# Swapping side chains on a minibinder for a cupin domain protein

The target is a cupin domain-containing protein from Alphaproteobacteria.

Target sequence: MNLIRKFANEDLHYEYGLDGIRTFPWPGITPPFGGGYCIVRPGTDTLAHVNSPSDEDEMFIAIAGEAEVLLDGTSHRVKQGDIVMIPRGVDHFVRNDTAEPFHFYTIWWSGQDVAAYLAAEGQRAPVAA

Starting binder: PSSDDKIYEFEIDDYEIDVLAYVKDGATRLSILAEDEDGNRYTLRVEDASGDGDNPDDVRDEVRDALRSADLENFRRR

Backbone model:
Amino acid sequence: MNLIRKFANEDLHYEYGLDGIRTFPWPGITPPFGGGYCIVRPGTDTLAHVNSPSDEDEMFIAIAGEAEVLLDGTSHRVKQGDIVMIPRGVDHFVRNDTAEPFHFYTIWWSGQDVAAYLAAEGQRAPVAA
Amino acid sequence: PSSDDKIYEFEIDDYEIDVLAYVKDGATRLSILAEDEDGNRYTLRVEDASGDGDNPDDVRDEVRDALRSADLENFRRR
Repeated sequence: MNLIRKFANEDLHYEYGLDGIRTFPWPGITPPFGGGYCIVRPGTDTLAHVNSPSDEDEMFIAIAGEAEVLLDGTSHRVKQGDIVMIPRGVDHFVRNDTAEPFHFYTIWWSGQDVAAYLAAEGQRAPVAA
Repeated sequence: PSSDDKIYEFEIDDYEIDVLAYVKDGATRLSILAEDEDGNRYTLRVEDASGDGDNPDDVRDEVRDALRSADLENFRRR
């Protein structure tokens, strides 16, 4: 029904050491992946973790500012426009060592959920001719 | 993030605590965010916690031990 969701600070939820808003669920649209807009406050670290037990890959798309992204303990400097690809099993967190908020969008998915989605789509019978 | 993530909230020694428990390389790890009365935030990691992170009382005890083992300099550095 609605195709546009306006950003509002009052919709943010604090989780994983960041302020975020999840894109899904979206009424009438259920893709086989999760997604959310995330803001890491100046001078803070997010909670380090591995996406488990769901065994999910994850991708960050940097939107504004810059920060360090730590992947299995290795630091990578990330700025607006950069992409971070996080394979399943990789420990990850963001360290915003700057005086400005770091904004990124994240998308995550599991192979099992993608396969289940595709199987369900393949079982949708065409209308008989 | 995962829908199966084991996240706990505690209050310990005047800190508000968020904890995420997860398994990496066969070891249970705890990622701890502590916030003091002034709003200052501190992070800690327990690299090899006992158990599998499913029991909130055991997780609370591990977090309390980690907080008390960290000296004030670890919590003053933000």

All structures and binding outcomes here are computational predictions, and none has been measured.

## The second strand and the N-terminus

The first mutant is D18->N/K24->E, and predicted binding is sharply reduced, with no reliable bound structure. Binder D18 only grazes the target, whereas K24 rests on target V50, forms a salt bridge with D72 and hydrogen bonds to the G89 backbone. Glutamate would put a negative charge beside D72, making it the likelier culprit, though the swaps are not separated.

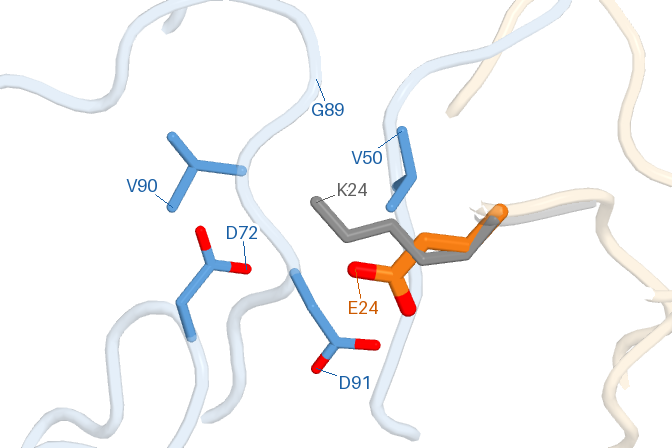
K24->E near target V50, D72 and G89, with the mutant overlaid on the earlier pose, the old side chain gray, the new one orange and target residues blue. Here and below, any dashes link polar atoms that lie close in one sampled model; only those that persist from model to model count as bonds in the text.

With P1->M/R41->Q, predicted binding is improved. Proline at the binder's N-terminus touches target Y16 and W108. The longer, flexible methionine keeps both, reaches E15 and R22, and hydrogen bonds to E58 through its backbone. On the fourth strand, glutamine preserves the hydrogen bond to target Y14, leans on T44 and removes a positive charge near the target's own R41. Either swap could help, and the pair becomes the current lead.

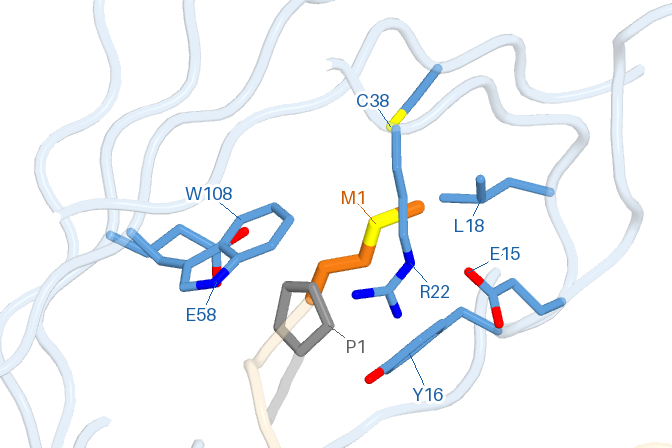
P1->M among target E15, Y16, R22, E58 and W108.

L20->Y is computed to be unfavorable. Binder L20, on the second strand, sits against target Y16 and H49. Tyrosine trades H49 for L47, and binder D5 loses its hold on Y16. The ring seems too bulky for this spot, so leucine stays.

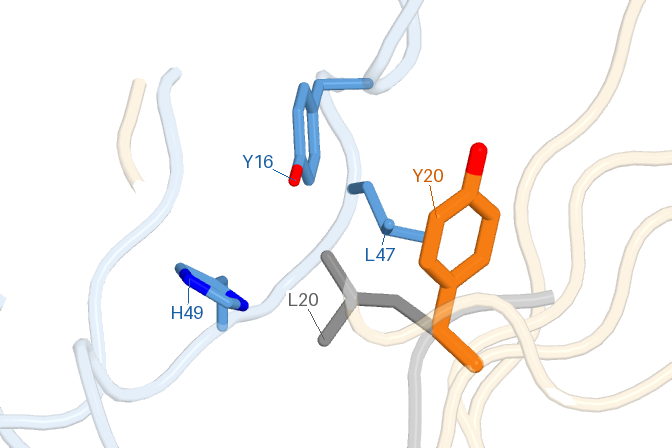
L20->Y beside target Y16, L47 and H49.

S2->A/Y22->W brings a large predicted loss, and the binder no longer docks convincingly. Binder S2 hydrogen bonds to target E56, which alanine's side chain cannot do. Binder Y22 lies across target A48, H49 and V50 and hydrogen bonds to D91, while tryptophan is bulkier and lacks the hydroxyl. Both are plausible causes.

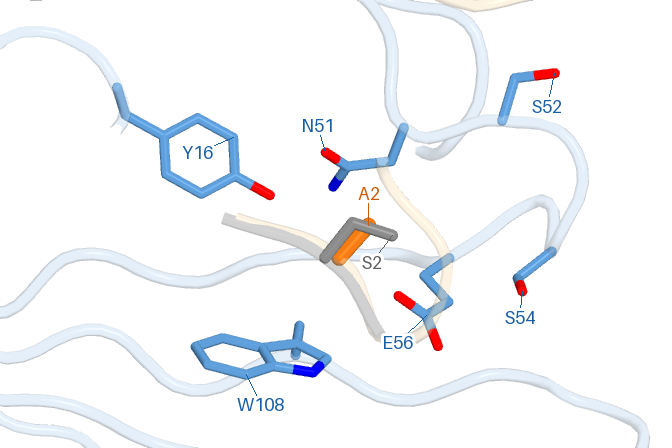
S2->A near target Y16, N51 and E56.

## The first and third strands, and position 70

For I7->L/S31->V, predicted binding again falls steeply, leaving no trustworthy complex. Binder I7 leans on target Y16, and leucine keeps its greasy character but changes the branching. Binder S31 hydrogen bonds to the backbone of target A48. Valine cannot, and might leave that backbone group covered but unsatisfied, although the position 7 swap may share the blame.

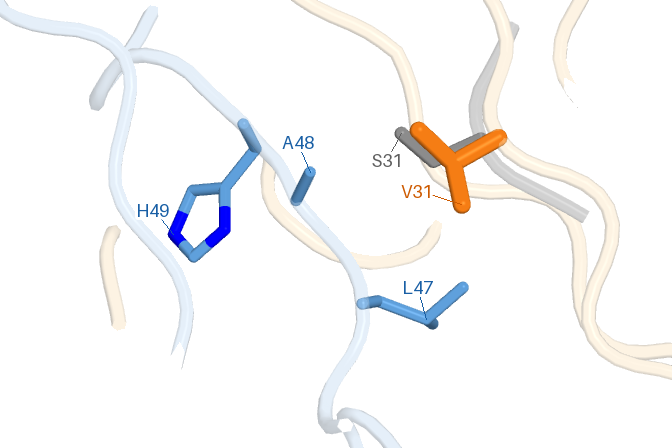
S31->V near target L47, A48 and H49, with the mutant overlaid on the earlier pose.

L33->F reduces predicted binding. On the binder's third strand, leucine fits against target L47. Phenylalanine contacts Y14 instead, and binder Q41 loses its hydrogen bond to that tyrosine. The larger ring apparently costs more than it adds, and leucine is kept.

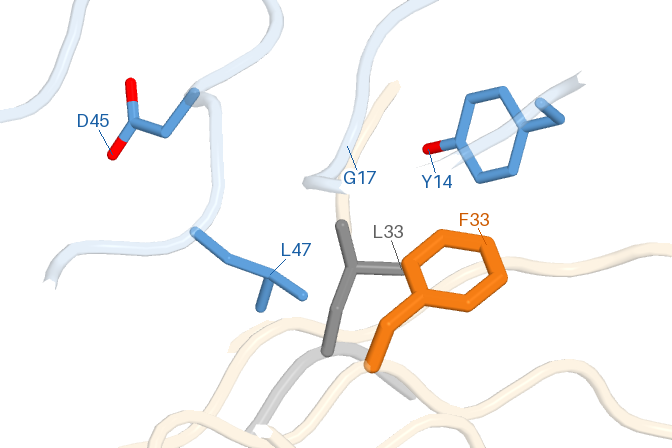
L33->F near target Y14 and L47.

A70->G gives a predicted gain and joins the current lead. Neither residue makes a lasting contact with the target from this binder loop, so the interface contacts do not explain the result.

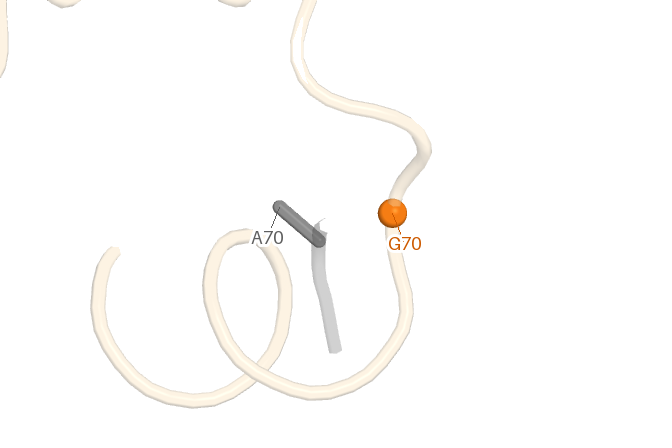
A70->G, with no target residue close enough to be drawn.

## Around target Y16 and the loop from L47 to P53

S2->E/R45->F is computed to be strongly unfavorable, with no dependable binding mode. In the current lead, binder S2 tucks against target N51 and hydrogen bonds to the backbone of S52. Glutamate needs more room and would bring a negative charge near target E56. Binder R45 only brushes the target here, but it pairs with D91 in the starting design, an option phenylalanine removes.

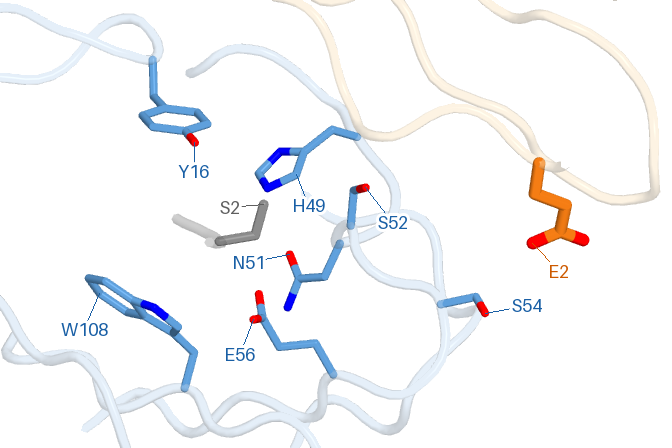
S2->E near target N51, S52 and E56, with the mutant overlaid on the earlier pose.

D4->E alone causes a large predicted loss, and the model cannot place the binder with confidence. Binder D4 holds target S52 through backbone hydrogen bonds, which glutamate could in principle also make, so the contacts offer no direct explanation. Perhaps the shorter aspartate helps shape the N-terminal loop.

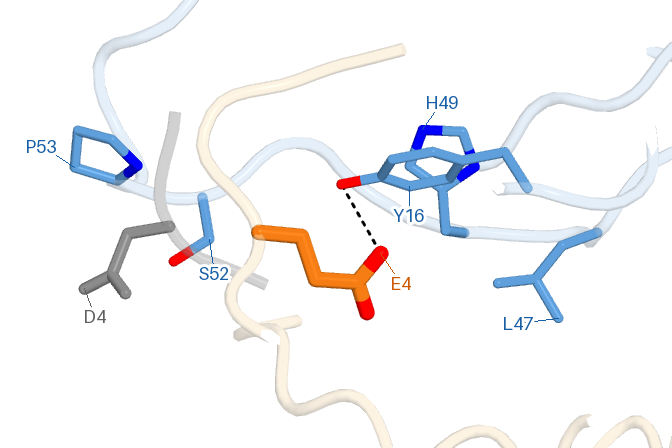
D4->E near target S52 and P53.

Predicted binding improves with D5->N/L20->V. Asparagine keeps binder position 5 stacked against and hydrogen bonded to target Y16, and adds a hydrogen bond to the V50 backbone, plausibly because its amide can donate where aspartate only accepts. Valine covers the same Y16, L47 and H49 patch as leucine with less bulk. Binder S2 also regains a hydrogen bond to target E56. Both swaps are carried forward, their separate effects unknown.

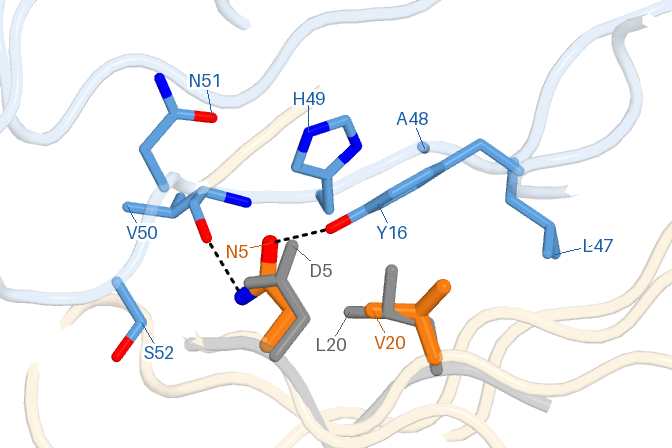
D5->N/L20->V against target Y16, L47, H49 and V50.

## The fourth strand and its neighbors

L33->F/Q41->E sharply reduces predicted binding and yields no credible complex. Phenylalanine at binder position 33 has already proved unfavorable by itself in an earlier lead. Binder Q41 now rests on target T44 and hydrogen bonds to the D45 backbone. Glutamate loses the amide donor and brings an acid near that aspartate, which may deepen the loss.

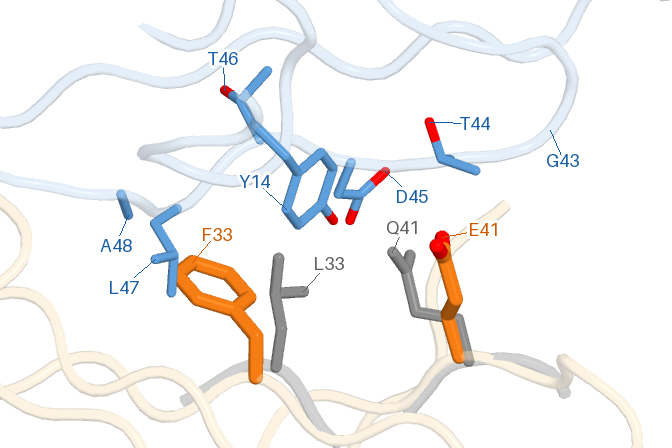
L33->F/Q41->E near target Y14, T44, D45 and L47, with the mutant overlaid on the earlier pose.

The mutant Y22->R/T43->Q is a predicted loss. Arginine at binder position 22 touches target V50 and S52 but gives up tyrosine's contacts with A48, H49 and D91, forming no salt bridge despite its charge. Binder Q43 exchanges threonine's contact with target D45 for hydrogen bonds to the T46 and A48 backbone. These evidently do not offset the losses, which include binder S2's bond to target E56.

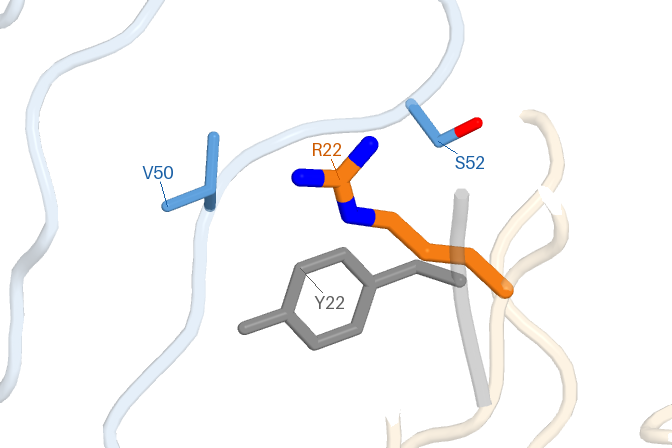
Y22->R near target V50 and S52, with the old binder overlaid on the new pose.

S2->Y/Q41->R is computed to be highly unfavorable, and no bound arrangement is convincing. Tyrosine would have to squeeze in where the binder's small serine meets target N51, S52 and E56. Arginine gives up Q41's amide and restores the charge near target R41. Since the starting design docks with that arginine, the tyrosine is the stronger suspect.

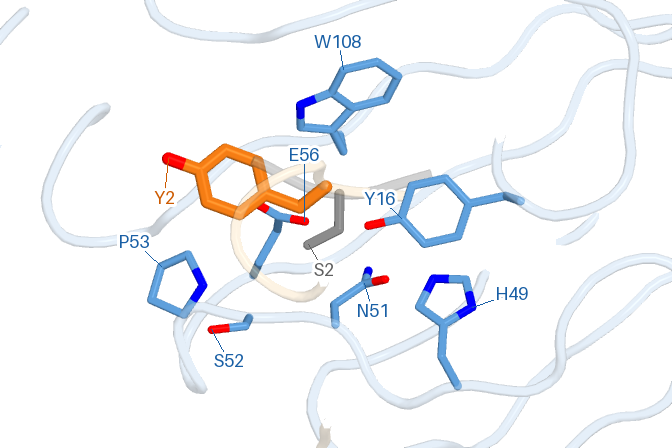
S2->Y near target N51, S52 and E56.

## The Y14 to Y16 edge

D18->H leaves predicted binding essentially unchanged. Histidine settles against target Y14, which the binder's aspartate hardly reaches, while binder Y22, S31 and T43 each shed some packing. The negative charge appears dispensable here, but the current lead keeps D18.

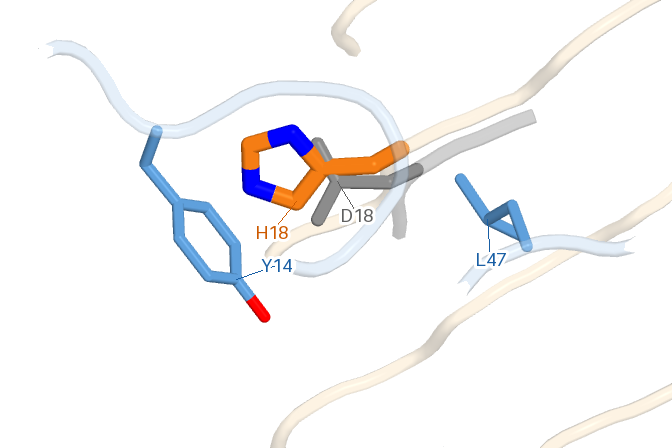
D18->H beside target Y14 and L47.

I7->Q/T43->P is computed to be favorable. Isoleucine offers target Y16 only a nonpolar surface. Glutamine keeps that contact and adds hydrogen bonds to E15 and the Y16 backbone, suiting an edge with polar groups to satisfy. Proline at binder position 43 draws away from target D45, and binder R29 loses a salt bridge to target D91. The glutamine is the more obvious explanation, though it is not tested alone, and both swaps enter the current lead.

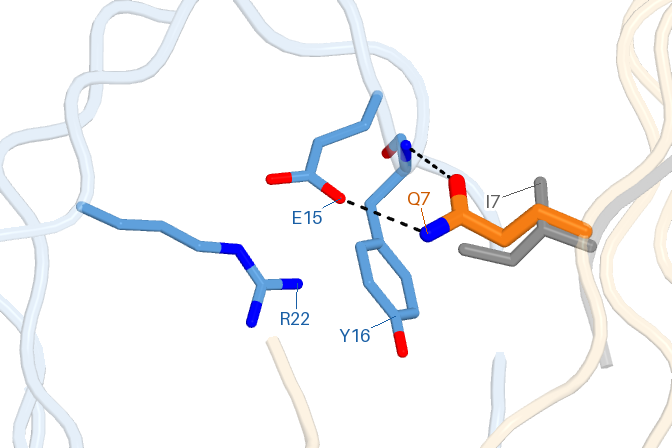
I7->Q beside target E15, Y16 and R22.

Q41->M/R78->D makes no clear difference to predicted binding. Methionine loses binder Q41's hydrogen bond to the target D45 backbone and only skims Y14 and T44. At the binder's C-terminus, aspartate removes a positive charge near target R95 but finds no steady partner. The effects may cancel or both be small, and neither swap is kept.

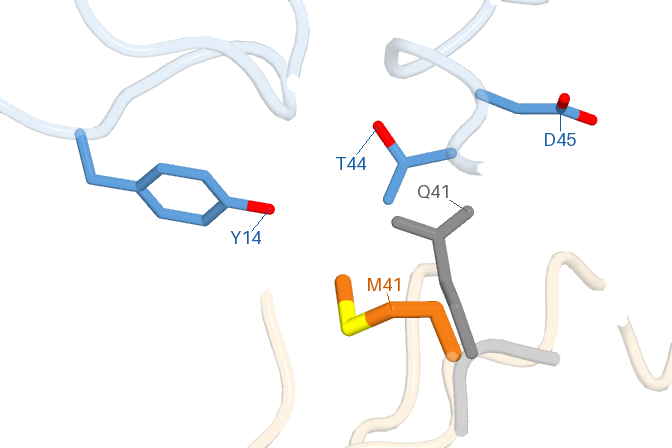
Q41->M near target Y14, T44 and D45.

With Q7->Y/Y22->Q, predicted binding is reduced. Tyrosine at binder position 7 lies against target E15, Y16 and L47 and retains the Y16 backbone bond, but loses the hydrogen bond to E15. Glutamine at position 22, like arginine earlier, touches target V50 and S52 and abandons A48, H49 and D91. Binder N5 loosens too. New hydrogen bonds from binder D18 and E35 apparently cannot make up for this.

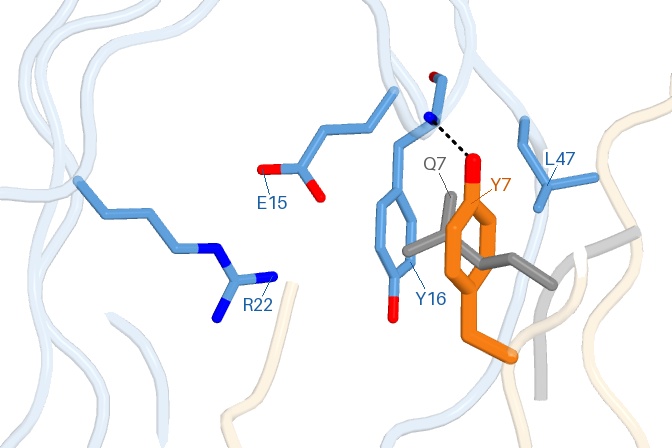
Q7->Y near target E15, Y16 and L47.

## What the predictions favor against this target

The best design carries P1->M/D5->N/I7->Q/L20->V/R41->Q/T43->P/A70->G. Its predicted binding is greatly improved over the start, and its interface is modelled with confidence.

Final binder: MSSDNKQYEFEIDDYEIDVVAYVKDGATRLSILAEDEDGNQYPLRVEDASGDGDNPDDVRDEVRDALRSGDLENFRRR

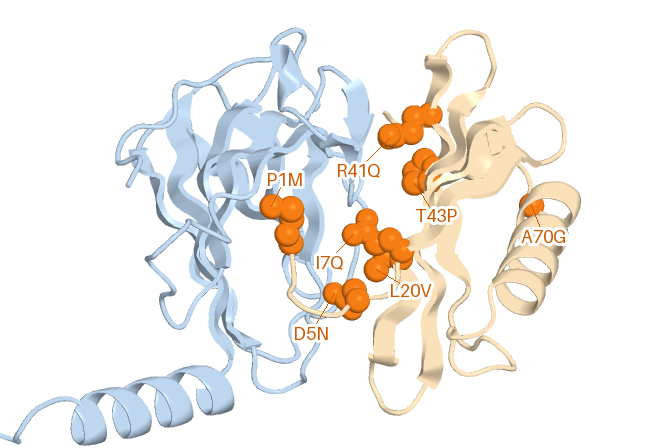
The whole final complex, with the target pale blue, the binder pale orange and side chains that differ from the start as orange spheres.

The predictions favor surrounding target Y16 with binder side chains of modest width: a flexible methionine at 1 that also reaches W108, amides at 5 and 7 that both pack and hydrogen bond, and a small aliphatic residue at 20. Between them, binder S2, S3 and D4 grip target S52 and E56. Keep serine at 2 and aspartate at 4, where even one extra methylene brings a large predicted loss.

Along the target's L47 to V50 stretch, the favored binder residues are Y22 with its hydroxyl toward target D91, K24 paired with target D72, S31 bonded to the target A48 backbone, and L33 against target L47. Binder R45 supplies another positive charge for D91. A neutral side chain appears to suit binder position 41, while position 18 accepts histidine as readily as aspartate.

The clearest things to avoid are aromatic rings at binder positions 20 and 33 and glutamate at 4, each tested alone. Acids at 2, 24 or 41, which would approach the target's own acids, and replacements for S2, Y22 or S31 also accompany predicted losses, but that evidence comes from paired swaps and is less certain.